# Side-chain swaps in a minibinder against SpoVG

A tryptophan, the only one in the target, sits on a strand at the site studied here, which also includes a short helix and several arginines. The target is a SpoVG family septation protein from Planctomycetota, possibly a single domain of it, and the binder is an 84-residue helical miniprotein. All structures and outcomes are model predictions, untested by experiment.

Target sequence: MIDLTDLRFTSAPPHLRASGLLGWVRFVTLDGLVIDGVGVRRTREGIFALSFPERTSRDGTRHAIVRPVDDRTRREIEDAVFDALDIDPEEVQP

Starting binder: SEEEAYKDVILILKSVIKGEISPAKLDSYFFDELRDVFDELNKDAGKSKKLAYYLKEFIRLLRELAKEDFDFYNVYQYAISELQ

Co-folded model of the target and the binder:
Amino acid sequence: MIDLTDLRFTSAPPHLRASGLLGWVRFVTLDGLVIDGVGVRRTREGIFALSFPERTSRDGTRHAIVRPVDDRTRREIEDAVFDALDIDPEEVQP
Amino acid sequence: SEEEAYKDVILILKSVIKGEISPAKLDSYFFDELRDVFDELNKDAGKSKKLAYYLKEFIRLLRELAKEDFDFYNVYQYAISELQ
Repeated sequence: MIDLTDLRFTSAPPHLRASGLLGWVRFVTLDGLVIDGVGVRRTREGIFALSFPERTSRDGTRHAIVRPVDDRTRREIEDAVFDALDIDPEEVQP
Repeated sequence: SEEEAYKDVILILKSVIKGEISPAKLDSYFFDELRDVFDELNKDAGKSKKLAYYLKEFIRLLRELAKEDFDFYNVYQYAISELQ
């Protein structure tokens, strides 16, 4: 599913990290597509999640540019990314 | 702290204006947080001159960003419609 050999993480600036957006990942699918700009986010509950990129239509509606097809796939991608980044997705904030 | 959160948001908005952070790198959670920050500031701004300053600065930065970005425009429109 994901070729983790080309996984890249870019850290967000400190004040953006403090708001919960820790940075962004870029990875390559096994079919050779680069997926870039996937946010790494800590929710208010202290849980880590990926925030898949969106664009805003002229009418103000946001649409995913790329997203997991279902929740199972989302979790598989998240687990792979967080393991590669050495992040525990179940960790609760101190 | 609440004050630290307000300062962090203001610094983020300034970084976007300076071109240090692309608006395309910000997610819907961030824009939801902007609305929440506005709601808290708007509710509490009358309690101190410092909070009133943060509200004024927050609105000023939103107005500038709204000129060229639709997500910031939506937050700005929400803010001016709710401003006390």

Each variant is built on the reference, the best design so far, and compared with it. Swaps are always in the binder.

## 1. Phe31Ile

Phe31Ile, in helix 2, raises predicted affinity and gives the new reference. The starting design has no reliable placement on the target, whereas this variant does. Ile31 itself only grazes target Arg62, so its contacts do not explain the gain.

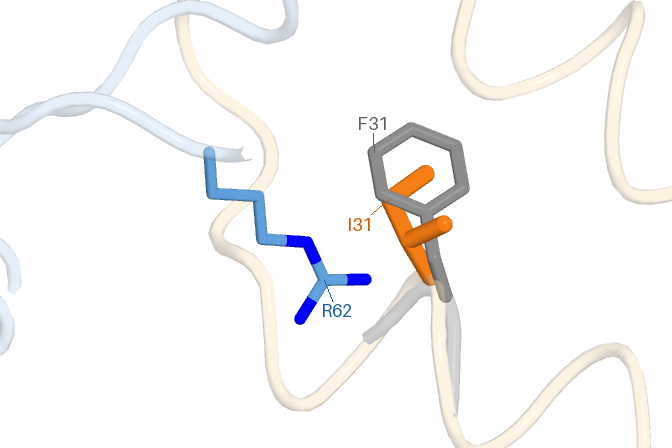
Phe31Ile near target Arg62, with the old side chain gray, the new one orange and target residues blue. The close-ups each come from a single predicted structure, whose polar contacts are dashed; only those that persist from model to model count as bonds in the text.

## 2. Asn74Ile

With Asn74Ile in helix 4, predicted affinity is lower, and the reference stands. Asn74 lightly touches target Thr56 and Gly60, while the variant cannot be placed with confidence. A branched hydrocarbon may suit this polar stretch less well than an amide.

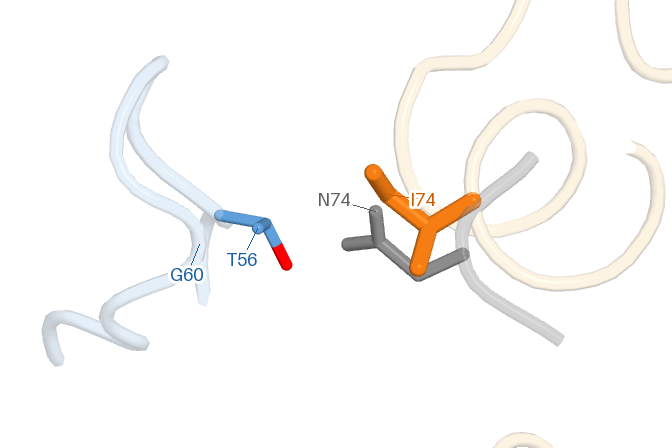
Asn74Ile with target Thr56 and Gly60.

## 3. Ile21Thr and Phe70Val

Together, Ile21Thr and Phe70Val give much lower predicted affinity and are dropped. In the reference, loop residue Ile21 rests against target Pro13 and Leu16, and Phe70 in helix 4 lies along target Thr56, Ser57 and Arg58. Both swaps shrink a contacting side chain, and either could account for the uncertain pose.

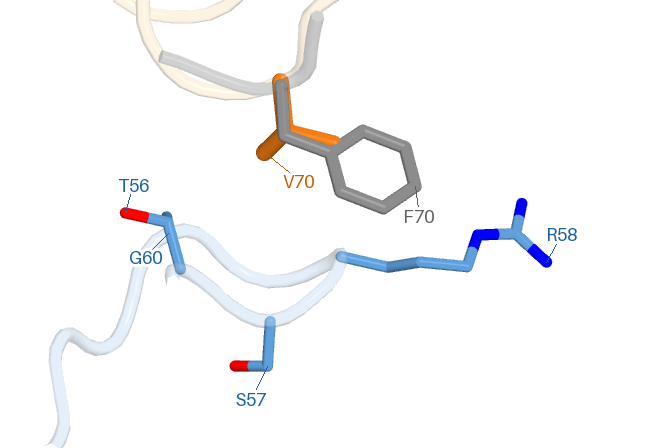
Phe70Val with target Thr56, Ser57, Arg58 and Gly60.

## 4. Asp27Gly, Tyr29Phe and Glu33Asn

Predicted affinity falls sharply with Asp27Gly, Tyr29Phe and Glu33Asn, so none is kept. Loop residue Asp27 forms a salt bridge with target Arg41, hydrogen-bonds to Ser51 and touches Leu21. In helix 2, Tyr29 leans on the same arginine and Glu33 brushes target Ser19 and Arg44. No dependable pose remains. Losing the Asp27 carboxylate is a plausible cause, though it is not isolated here.

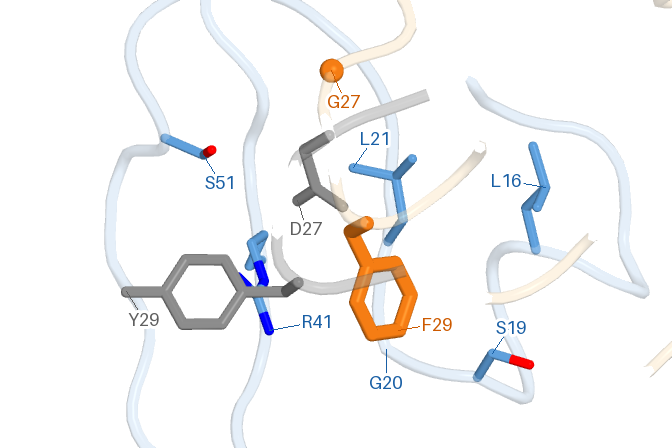
Tyr29Phe and Asp27Gly with target Leu16, Ser19, Gly20, Leu21, Arg41 and Ser51.

## 5. Tyr29Glu, Phe30Tyr and Asp71Thr

Tyr29Glu, Phe30Tyr and Asp71Thr yield higher predicted affinity, and all enter the reference. Glu29 still lies against target Arg41 and adds a salt bridge. Where Phe30 only skims target Ser19 and Arg41, Tyr30 settles against Leu16 and Ser19. Thr71 preserves the hydrogen bond to target Thr56, with less packing, and binder Ile21 loses contact with Leu16. The new charge pair and ring packing may both help, but their shares are unknown.

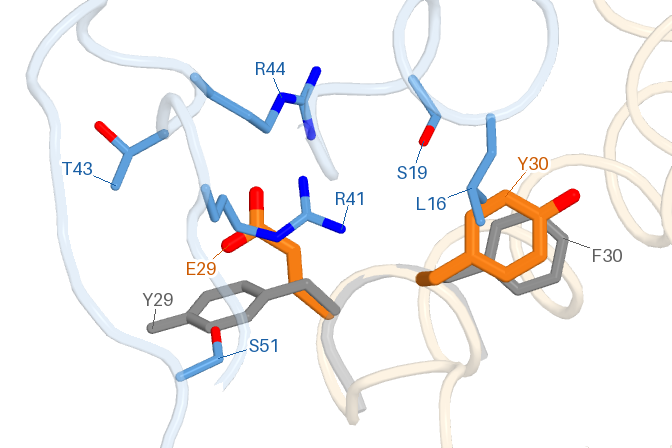
Tyr29Glu and Phe30Tyr with target Leu16, Ser19, Arg41, Thr43, Arg44 and Ser51.

## 6. Asp27Glu, Glu33Asp and Phe70Tyr

The combination of Asp27Glu, Glu33Asp and Phe70Tyr has far lower predicted affinity and is set aside. The swaps preserve charge or aromatic character, yet the model cannot settle on a pose. A longer acid at 27 might misalign with target Arg41 and Ser51, but the shorter acid near Ser19 or the added hydroxyl near Thr56 could also be responsible.

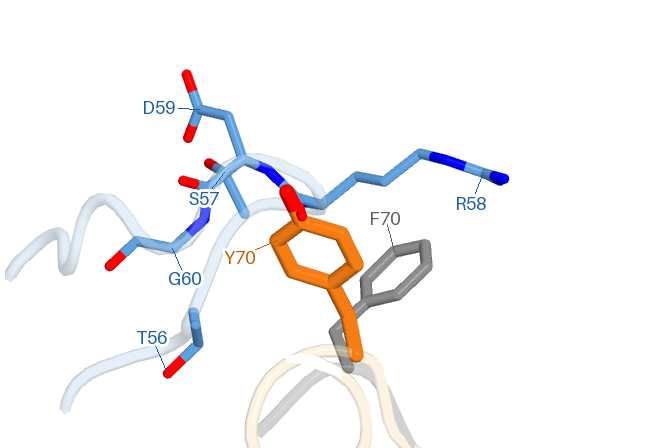
Phe70Tyr, laid onto the earlier design's pose, with target Thr56, Ser57, Arg58, Asp59 and Gly60.

## 7. Ile12Gln, Tyr30Asn and Phe70Glu

For Ile12Gln, Tyr30Asn and Phe70Glu, predicted affinity is much lower, leaving the reference unchanged. Ile12 in helix 1 sits against target His15 and Leu16, Tyr30 covers Leu16 and Ser19, and Phe70 meets the stretch from Thr56 to Arg58. All become more polar at once, so the loss of a clear pose cannot be pinned on any one.

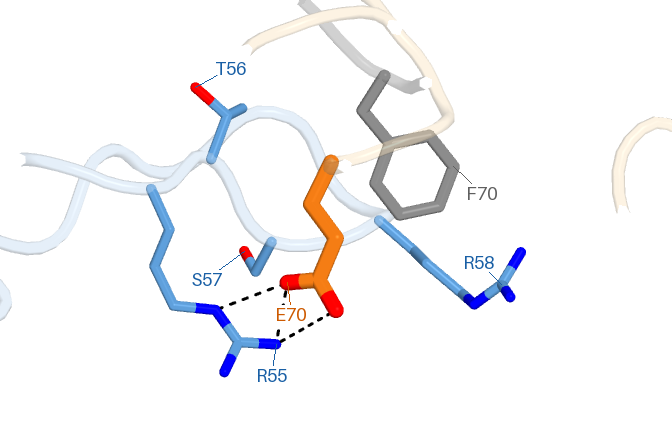
Phe70Glu with target Arg55, Thr56, Ser57 and Arg58.

## 8. Asp8Asn and Ile12Ala

Asp8Asn with Ile12Ala lifts predicted affinity, and the pair is carried forward. Asn8 packs against target His15 as Asp8 does, while Ala12 retains only faint contact with His15 and Leu16. Elsewhere, binder Ser15 gains a hydrogen bond to His15, and Ile21 packs against target Pro13 and Leu16. Less bulk at 12 may let helix 1 seat differently, though the swaps are not separated.

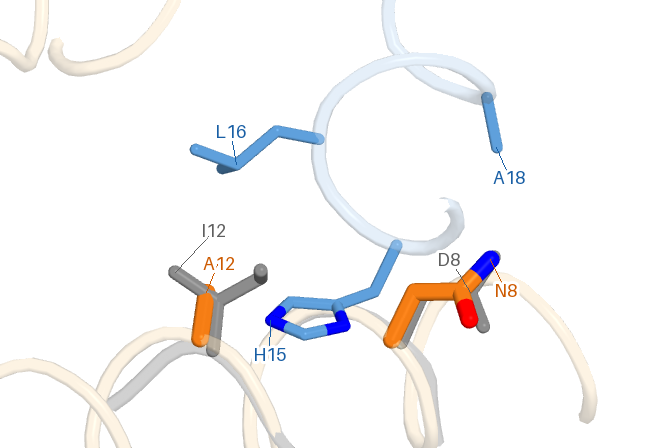
Asp8Asn and Ile12Ala with target His15, Leu16 and Ala18.

## 9. Asn8Ile and Phe70Tyr

Asn8Ile and Phe70Tyr send predicted affinity far lower, and neither is retained. The old side chains touch target His15 and Thr56 to Arg58, respectively; the new ones have no trustworthy placement. Tyr70 also appears in variant 6, which casts suspicion on it without proving it the cause.

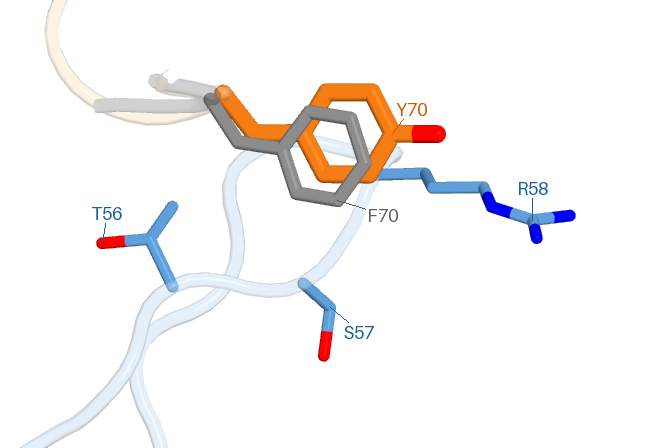
Phe70Tyr, laid onto the earlier design's pose, with target Thr56, Ser57 and Arg58.

## 10. Thr71Val

Thr71Val alone makes predicted affinity much lower, so threonine stays. Thr71 hydrogen-bonds to target Thr56. Valine has nearly the same shape with a methyl in place of the hydroxyl, and the pose becomes uncertain, suggesting that polarity matters at this spot in helix 4.

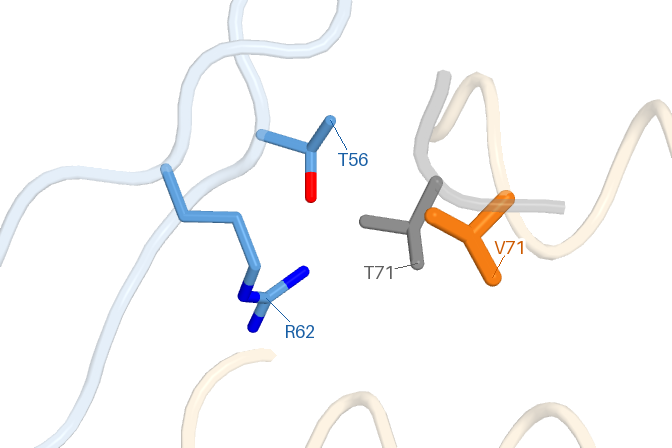
Thr71Val with target Thr56 and Arg62.

## 11. Phe70Asp

Predicted affinity is higher with Phe70Asp, which becomes the reference. Asp70 gives up the ring's contact with target Thr56, stays against Ser57 and Arg58, and forms a salt bridge with Arg58. Binder Tyr73 now packs against that arginine too, and Asn74 hydrogen-bonds to the Ser57 backbone. A short acid appears to fit this loop well. Glu70 in variant 7 comes with other swaps, so it is no clean test of length.

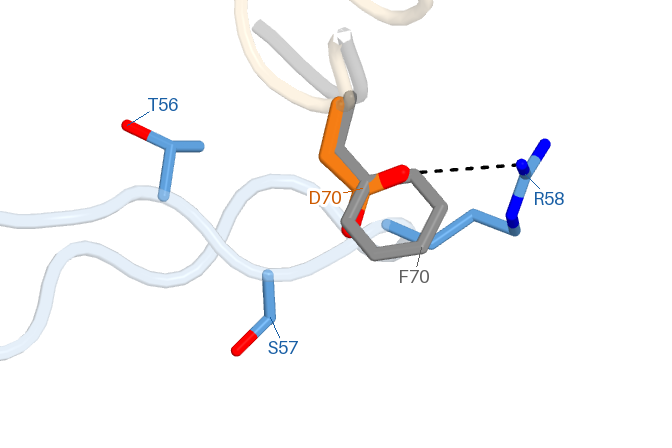
Phe70Asp with target Thr56, Ser57 and Arg58.

## 12. Asp27Ser

Asp27Ser brings a steep drop in predicted affinity and is discarded. Serine can hydrogen-bond, but it cannot replace the salt bridge to target Arg41 that Asp27 makes while also bonding to Ser51. No convincing pose emerges. Together with variants 4 and 6, this suggests a need for aspartate's charge and perhaps its exact reach.

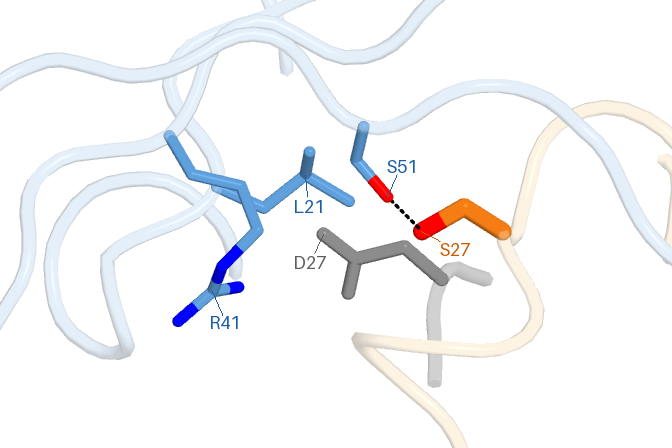
Asp27Ser with target Leu21, Arg41 and Ser51.

## 13. Ile17Lys and Lys25Gln

With Ile17Lys and Lys25Gln, predicted affinity is higher, and both join the reference. Position 17 in helix 1 makes no lasting target contact either way. Loop residue Gln25, like Lys25, packs against target Trp24 and makes a backbone hydrogen bond with it. These contacts leave the gain unexplained. Binder Thr71 even loses its hydrogen bond to Thr56, so that bond is apparently dispensable here.

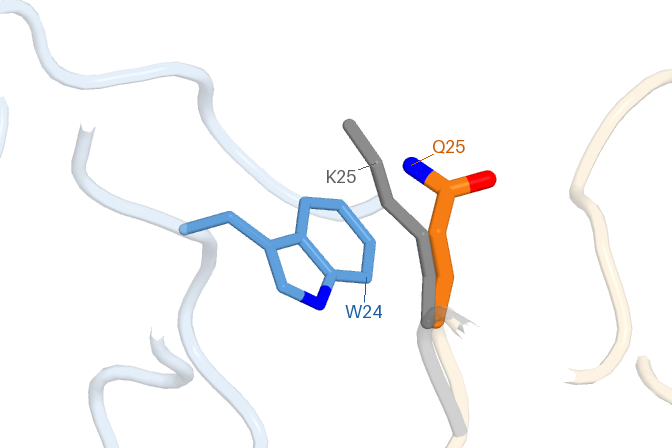
Lys25Gln with target Trp24.

## 14. Asn8Met

Asn8Met lowers predicted affinity, and asparagine is kept. Met8 still lies against target His15, and binder Glu33 gains packing on target Ser19, so the contacts offer no clear reason. A small polar residue may be better here, which would also fit Ile8 in variant 9.

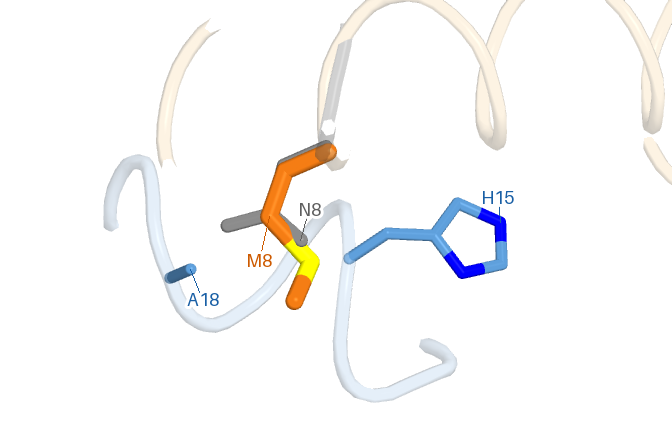
Asn8Met with target His15 and Ala18.

## 15. Asp32Trp and Thr71Gln

Much lower predicted affinity follows Asp32Trp and Thr71Gln, so the reference holds. Asp32 in helix 2 forms a salt bridge with target Arg62, whereas Trp32 finds no steady partner. Gln71, like Thr71, only grazes target Thr56. Binder Ser28 gains a hydrogen bond to Arg62, but Glu33 loses its bond to Ser19. The missing salt bridge is the likeliest cause, although Gln71 may contribute.

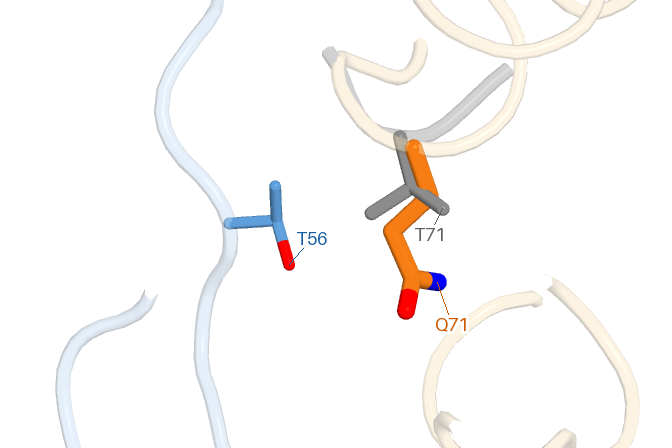
Thr71Gln with target Thr56.

## 16. Tyr30Pro

Under Tyr30Pro, predicted affinity is far lower, and tyrosine remains. Proline removes the ring that covers target Leu16 and Ser19 and, lacking a backbone NH, may also distort helix 2. The binder has no well-defined pose, as with Asn30 in variant 7.

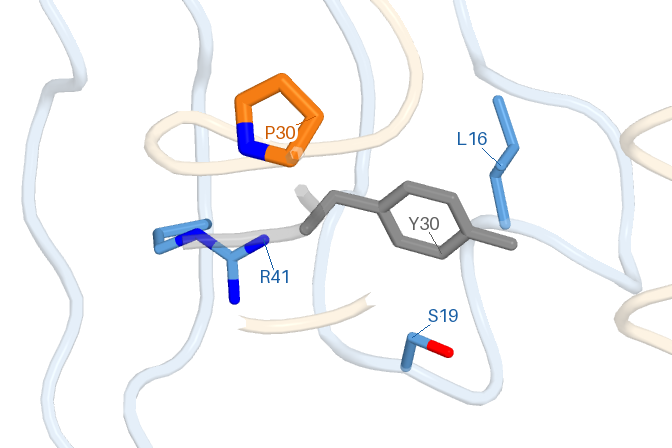
Tyr30Pro, laid onto the earlier design's pose, with target Leu16, Ser19 and Arg41.

## What the target wants

The best design is variant 13, with a confidently modelled interface and much higher predicted affinity than the start.

Final binder: SEEEAYKNVILALKSVKKGEISPAQLDSEYIDELRDVFDELNKDAGKSKKLAYYLKEFIRLLRELAKEDDTFYNVYQYAISELQ

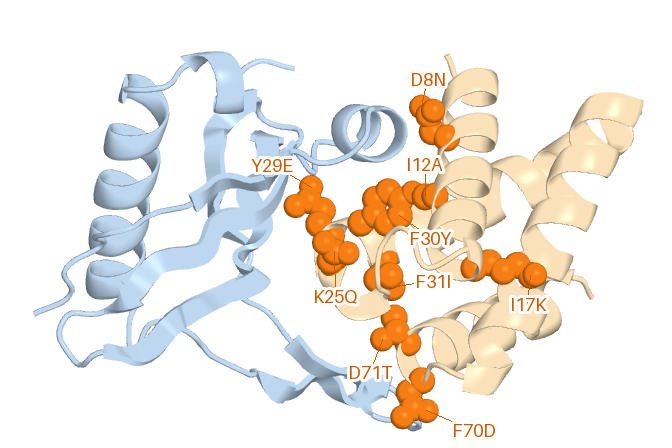
The final complex, with the target pale blue, the binder pale orange and side chains that differ from the start as orange spheres.

The predictions favor acids facing the target's arginines: binder Asp27 and Glu29 at Arg41, Asp32 at Arg62, and Asp70 at Arg58. Single swaps support Asp27 and Asp70 most directly. Binder Arg35 sits near the like-charged Arg62, a possible repulsion that no variant probes.

Against the target's helix, the models favor an aromatic ring at binder position 30 over Leu16 and Ser19, with binder Leu26 also on Leu16 and Glu33 bonding to Ser19. Binder Asn8, Leu11 and Ser15 surround target His15, with a small Ala12 nearby, and Gln25 meets target Trp24. In helix 4, Tyr73 packs against target Arg58, while polar Thr71 and Asn74 are preferred to similarly sized hydrocarbons.

The predictions argue against replacing Asp27, putting proline at 30, or placing hydrophobic side chains at 8, 71 or 74. Tryptophan at 32 and tyrosine at 70 also look unfavorable, though both appear only alongside other swaps.